A tryptophan on a loop stands out at this site on a cyanobacterial STAS/SEC14 domain-containing protein, among helices and strands rich in hydrophobic side chains. The binder was an 86-residue helical miniprotein. Every structure and effect here was predicted, with no binding measurements involved.

Target sequence: MLTLIALDHPSVVAMSIEGKIEREDIEKISQAIEEKLQHSPHLQAYVEVKQLGWITPDALLEDLKIGFNHFKDFDKKAVVCDAKWINSLLPLARRLFPSLEVVCFGWSEQEQARQWILKE

Starting binder: GNEDEEVSEENLEELAEIMKELAEDPTEESAEKAIKKIRKVLKKMPDKEKRKVVLAFMFMNGFMPPDDEKDREKLADEIIEILEKQ

Predicted complex (target, then binder):
Amino acid sequence: MLTLIALDHPSVVAMSIEGKIEREDIEKISQAIEEKLQHSPHLQAYVEVKQLGWITPDALLEDLKIGFNHFKDFDKKAVVCDAKWINSLLPLARRLFPSLEVVCFGWSEQEQARQWILKE
Amino acid sequence: GNEDEEVSEENLEELAEIMKELAEDPTEESAEKAIKKIRKVLKKMPDKEKRKVVLAFMFMNGFMPPDDEKDREKLADEIIEILEKQ
């Protein structure tokens, strides 16, 4: 399940992920992105991963389309998780998405992640 | 070994060029074309490279891979299978 988080910021799309991801969850993200783009030309993403289960094929395809359609619209992304293996992906991700600044935070650093993504 | 390391520079340059072209004209049509081009590059890669690329795309597109290594590999393999069928 994906739940949108209300952070009081006009350009931040915030979400919490726990368990299975389905097409309806991806549609929530798409609607939130489109709504905020009406008011801000560049967005920031804040993602908390409590527990990730499984993603359905329909949700995956929709996520890829949304991401590829909007990736230039985001300039910063904070991911809160205790997944040190992500650091091995960052060099590859930087080559593929050079305009997006991504930082991974552990759960003990959740407040730092919020401060970083809300900072202007 | 060496297969655990990195995506080959040649394949990475191809992927980066696809993403650059998409960034210049990001539409639903361009995204679908980019996915097809990425699939073609992935078919040339060893499985370990494919998994890294797929996991990087998942991560950058807002989807967080599982913490468990076996679950990540299983999910990456499923995504690769879906992409290769498209």
């Amino acid at each position: 399940m994906l739940t949108l988080i209300a952070l009081d910021h006009p350009s931040v799309v915030a979400m919490s992920i726990e368990g299975k991801i389905e097409r309806e969850d991806i549609e929530k993200i798409s609607q939130a992105i489109e709504e905020k783009l009406q008011h801000s030309p560049h967005l920031q993403a804040y993602v908390e991963v409590k527990q990730l289960g499984w993603i359905t094929p329909d949700a995956l395809l929709e996520d890829l389309k949304i991401g590829f359609n909007h990736f230039k619209d985001f300039d910063k992304k904070a991911v809160v998780c205790d997944a040190k293996w992500i650091n091995s992906l960052l060099p590859l991700a930087r080559r593929l998405f050079p305009s997006l600044e991504v930082v991974c935070f552990g759960w003990s650093e959740q407040e730092q992640a919020r401060q970083w993504i809300l900072k202007e | 070994g060496n297969e655990d390391e990195e995506v080959s520079e040649e394949n990475l340059e191809e992927l980066a060029e696809i993403m650059k072209e998409l960034a210049e004209d990001p539409t639903e049509e361009s995204a679908e074309k980019a996915i097809k081009k990425i699939r073609k590059v992935l078919k040339k890669m060893p499985d370990k490279e494919k998994r890294k690329v797929v996991l990087a795309f998942m991560f950058m597109n807002g989807f967080m891979p599982p913490d468990d290594e076996k679950d990540r590999e299983k999910l990456a393999d499923e995504i690769i299978e879906i992409l290769e069928k498209q």

Each design was compared with its parent, the best design up to that point. Mutated positions always belong to the binder.

## Design 1

E to I at position 78 with I to L at 79 was computed to be strongly favorable, giving a new parent. Both sit on binder helix 4 and kept their partners, target W54 and L60 respectively. Binder A56 also gained target A93, and binder F63 gained target I17. With the direct contacts unchanged, a subtler improvement in fit is plausible.

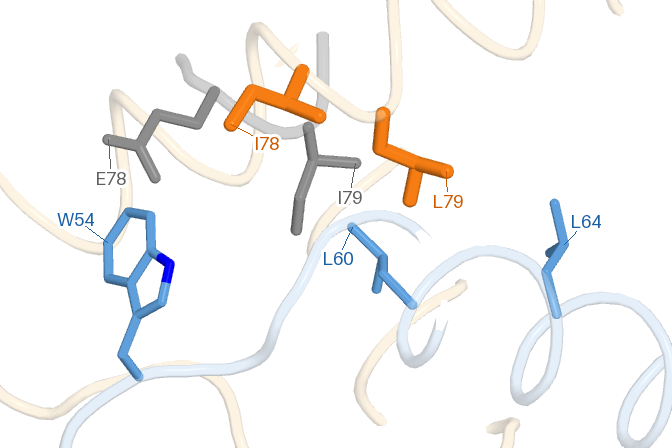
E to I at 78 and I to L at 79 near target W54, L60 and L64, with old side chains gray, new ones orange and the target blue. In every panel, a dashed line is a polar contact in that particular model; the text follows the consensus of the predictions, so the two can differ.

## Design 2

F to Y at position 59, D to E at 71 and R to Q at 72 were predicted to be highly deleterious. Binder F59, on helix 3, lay among target V79, I86, L90, V102 and C104. Tyrosine kept the backbone hydrogen bond to target K77 but lost C104, and its hydroxyl may suit this greasy pocket poorly. Position 71 still had no stable partner, and 72 stayed against target W85.

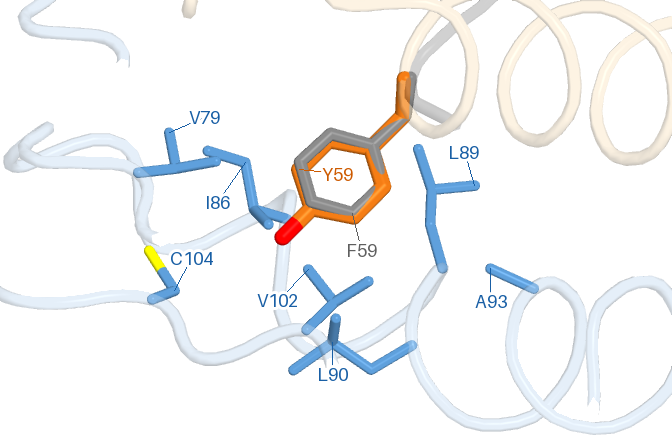
F to Y at 59, with target V79, I86, L90, V102 and C104.

## Design 3

L to N at position 55, M to R at 60 and R to Q at 72 made the binder far less likely to bind, by the model. No reliable complex emerged, leaving the new contacts unknown. In the parent, binder L55 covered target L89, and M60 nestled among target A93, F97, L100 and V102. Burying a charge there would probably be costly.

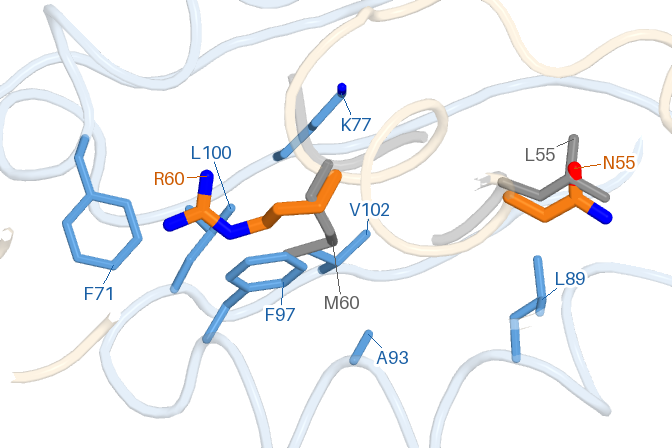
M to R at 60 and L to N at 55, with target L89, A93, F97, L100 and V102.

## Design 4

F to V at position 63 with I to E at 78 was predicted to be neutral, so the parent stayed. On a binder loop, valine gave up the ring's reach to target L2, I17, I21 and I26, touching only I55, L60 and D63. The glutamate merely grazed target W54 and P57. This hints that L79 mattered more than I78 in design 1, unless the two new mutations offset each other.

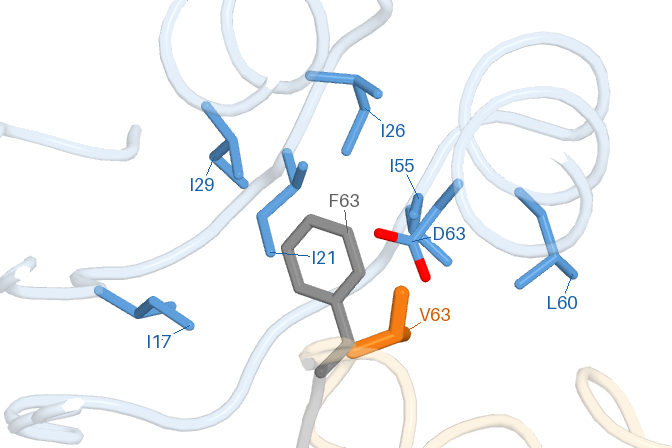
F to V at 63, with target I17, I21, I26, I55, L60 and D63.

## Design 5

The model found M to R at position 19 with G to L at 62 severely damaging. M19, on binder helix 1, had rested on target F68, F71, L96 and F97. Arginine hydrogen-bonded to the L96 backbone but lost F68, likely a poor trade in an aromatic patch. Leucine reached target I29, I66 and F74, though replacing glycine may have strained the binder loop.

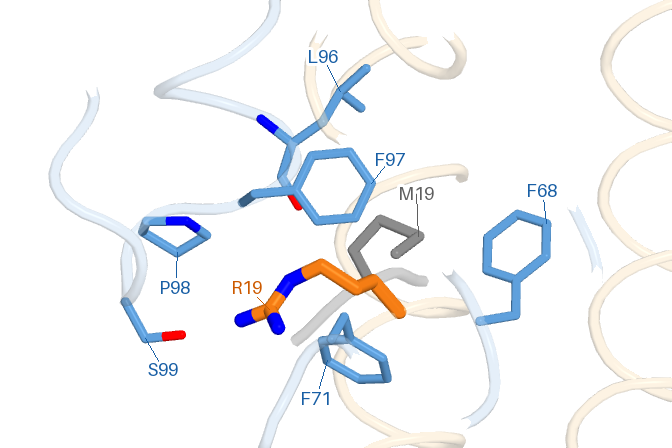
M to R at 19, with target F68, F71, L96, F97 and P98.

## Design 6

A to N at position 16 with M to S at 60 was computed to be very unfavorable. Asparagine added a hydrogen bond to the backbone of target R95. Serine retained target F97 but lost A93, L100 and V102, presumably leaving the methionine's pocket underfilled. Together with design 3, this suggests that position 60 needs hydrophobic bulk.

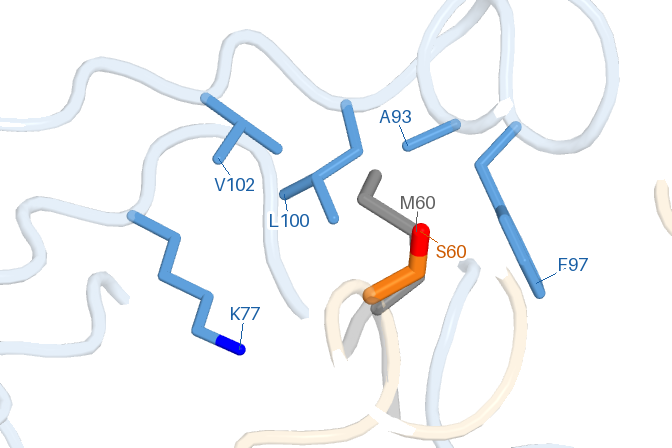
M to S at 60, with target A93, F97, L100 and V102.

## Design 7

L to F at position 15, A to D at 23 and I to F at 35 were predicted to be very damaging. The model produced no trustworthy binding arrangement. Previously, position 15 had brushed target L96, 23 had met F71, and 35 had met F68. Crowding by the new rings or a charge beside F71 could each be responsible.

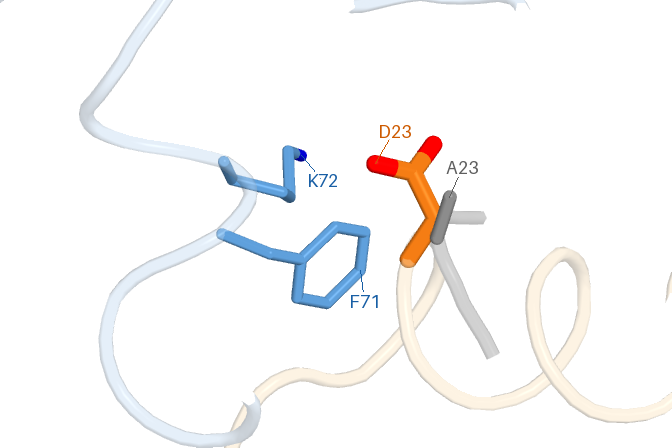
A to D at 23, with target F71 and K72.

## Design 8

L to T at position 12 with L to Q at 75 was predicted to be beneficial, and this became the parent. Glutamine on helix 4 kept target W54 and I55, added L60 and hydrogen-bonded to the I55 backbone. An amide plausibly suits a loop with an available backbone group. Threonine lost target L92 and L96 but kept R95, which gained a salt bridge with binder E13.

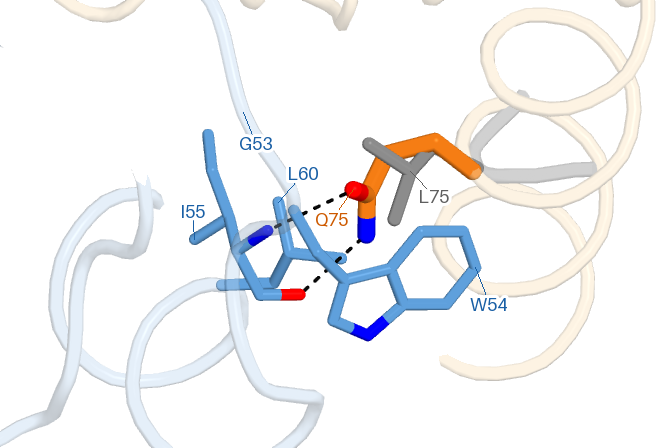
L to Q at 75, with target W54, I55 and L60.

## Design 9

K to E at position 52 with L to K at 55 left the binder less likely to bind, by the model. Both helix 3 residues had leaned on target L89. The glutamate scarcely reached it, while the new lysine kept contact. Poorer hydrophobic cover of L89 is a reasonable explanation.

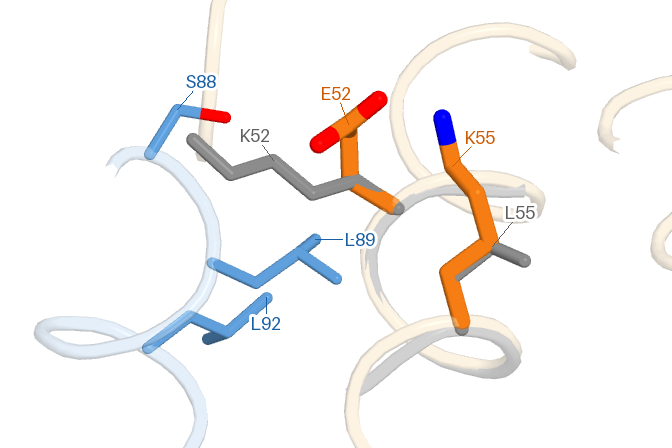
K to E at 52 and L to K at 55, with target S88, L89 and L92.

## Design 10

P to E at position 26 and I to T at 38 were predicted to be tolerated, without displacing the parent. Their contacts with target K72 and F68, respectively, faded. Binder A34 picked up F68, perhaps compensating.

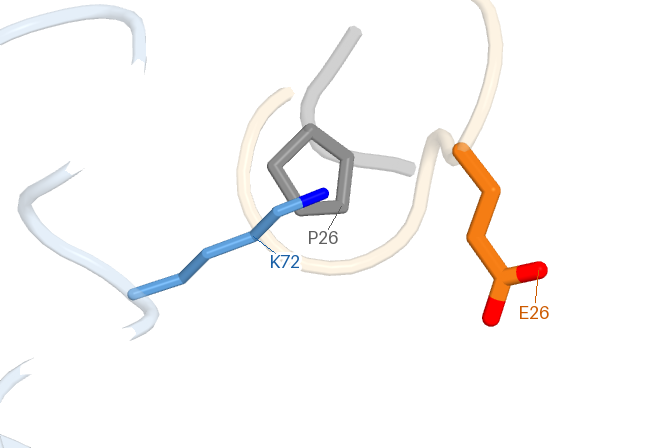
P to E at 26 near target K72, with the old binder overlaid on the new pose.

## Design 11

T to G at position 27, A to V at 56 and I to V at 78 were computed to be favorable, and all were carried forward. V56 added target L89 to the alanine's L92 and A93, consistent with filling spare hydrophobic space. V78 added target L60 to W54 and P57, while G27 just brushed N69. Binder E3 and D4 also engaged target S88, so the credit cannot be assigned to one mutation.

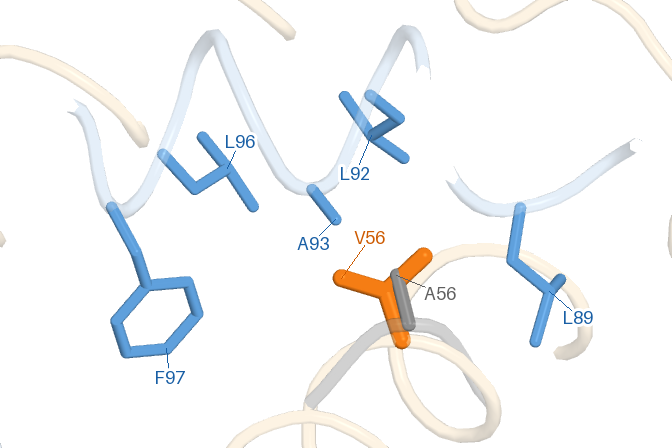
A to V at 56, with target L89, L92 and A93.

## Design 12

The predicted effect of G to H at position 27 with V to I at 78 was neutral, and the parent was retained. Histidine, like glycine, hardly met target N69. Isoleucine kept target W54 and P57 but dropped L60. Unless these mutations cancelled out, V56 looks the likelier source of the preceding gain.

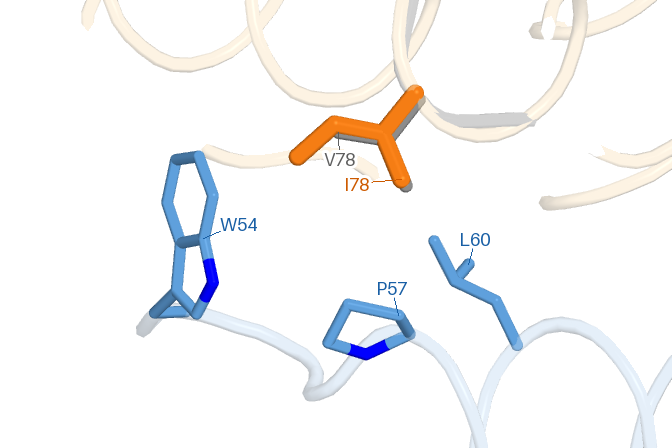
V to I at 78, with target W54, P57 and L60.

## Design 13

A to R at position 31, L to Y at 55 and L to Y at 83 were predicted to be deleterious. Arginine kept target F68 and hydrogen-bonded to N69, and binder Y55 added target W85 to L89. However, Y83 lost the leucine's contact with target L64, and binder E3 left target W85, S88 and L89. Those losses may have outweighed the additions.

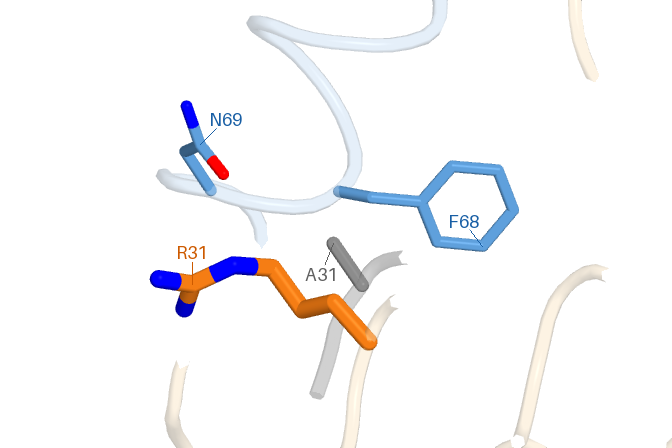
A to R at 31, with target F68 and N69.

## Design 14

F to V at position 63, D to K at 67 and D to S at 71 were computed to be neutral and were not kept. Valine again shed most of the ring's contacts, keeping target I55 and D63. Lysine lost the aspartate's hydrogen bond to target W85, and serine had no lasting partner. The contacts do not explain why these losses cost so little.

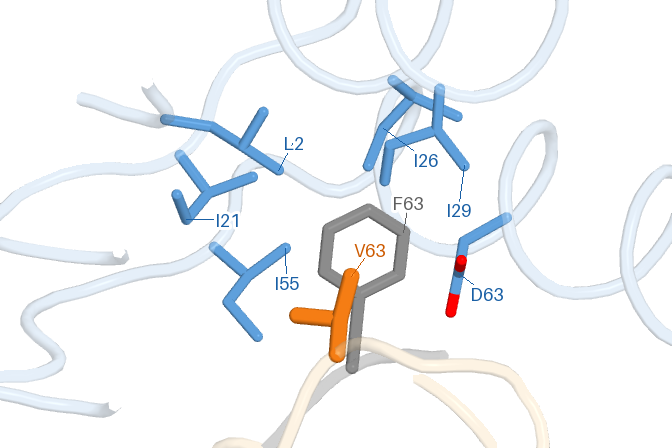
F to V at 63, with target L2, I21, I26, I29, I55 and D63.

## Design 15

A to V at position 31 with F to A at 63 was predicted to be advantageous, making this the parent. On helix 2, valine extended the contact with target F68 to K65 and N69. Alanine gave up target L2, I21, I26 and I29 but kept I55 and D63. New backbone hydrogen bonds joined binder G62 and A63 to target D63, and binder N61 to target K77. The smaller residue may have let the loop settle, though neither mutation was tried alone.

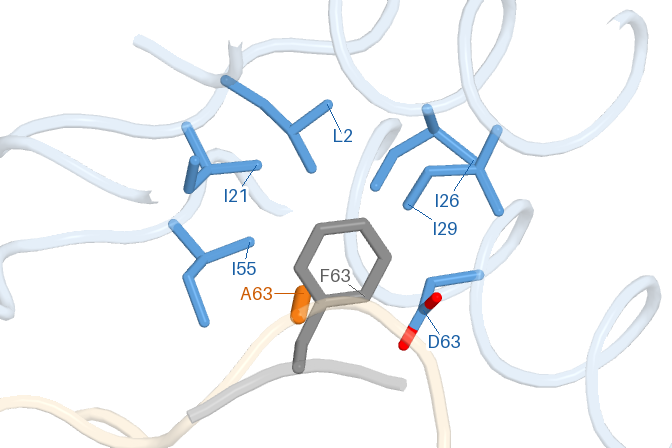
F to A at 63, with target L2, I21, I26, I29, I55 and D63.

## Design 16

A to G at position 23 with L to I at 83 was predicted to be tolerated, leaving the parent in place. Glycine loosened the contact with target F71, while isoleucine preserved the one with L64. The alanine's methyl group apparently contributed little.

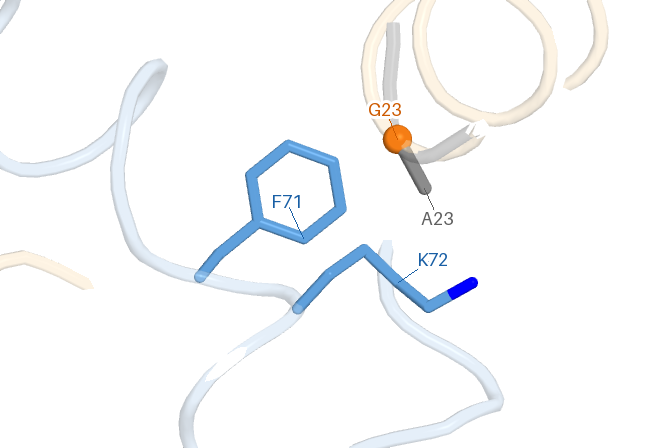
A to G at 23, with target F71 and K72.

## The final design

Design 15 was the best overall and, by the model, far more likely to bind than the start, with a confidently predicted interface. It carried T12, G27, V31, V56, A63, Q75, V78 and L79.

Final binder: GNEDEEVSEENTEELAEIMKELAEDPGEESVEKAIKKIRKVLKKMPDKEKRKVVLVFMFMNGAMPPDDEKDREKQADVLIEILEKQ

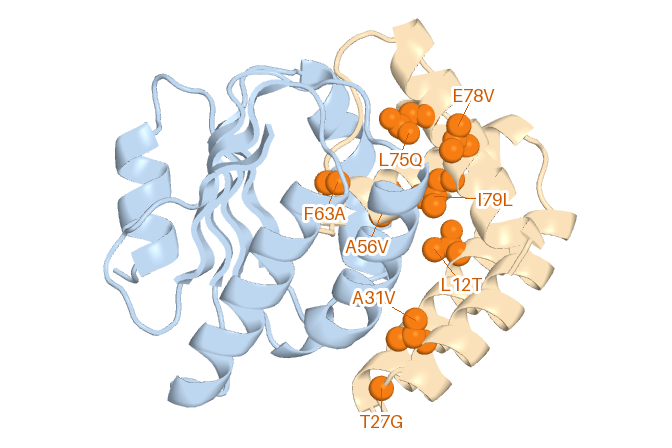
The final complex, with the target pale blue, the binder pale orange and side chains that differ from the start as orange spheres.

The predictions favored a hydrophobic center: binder F59 against target V79, I86, L90, V102 and C104, M60 against A93, F97, L100 and V102, and M19 against F68 and F71. They also favored covering target L89 with binder L55 and V56, and placing a valine at 31 beside target F68. On helix 4, the preferred designs had leucine at 79 and a glutamine at 75 that reached the backbone of target I55. A small residue sufficed at 63, and positions 26, 27 and 78 accepted varied chemistry.

The changes to avoid, by these predictions, were polar or charged groups at 19, 55, 59 and 60, and added rings or charge around target F68 and F71. Mutations always came in groups, so each of these single-position preferences remains an inference.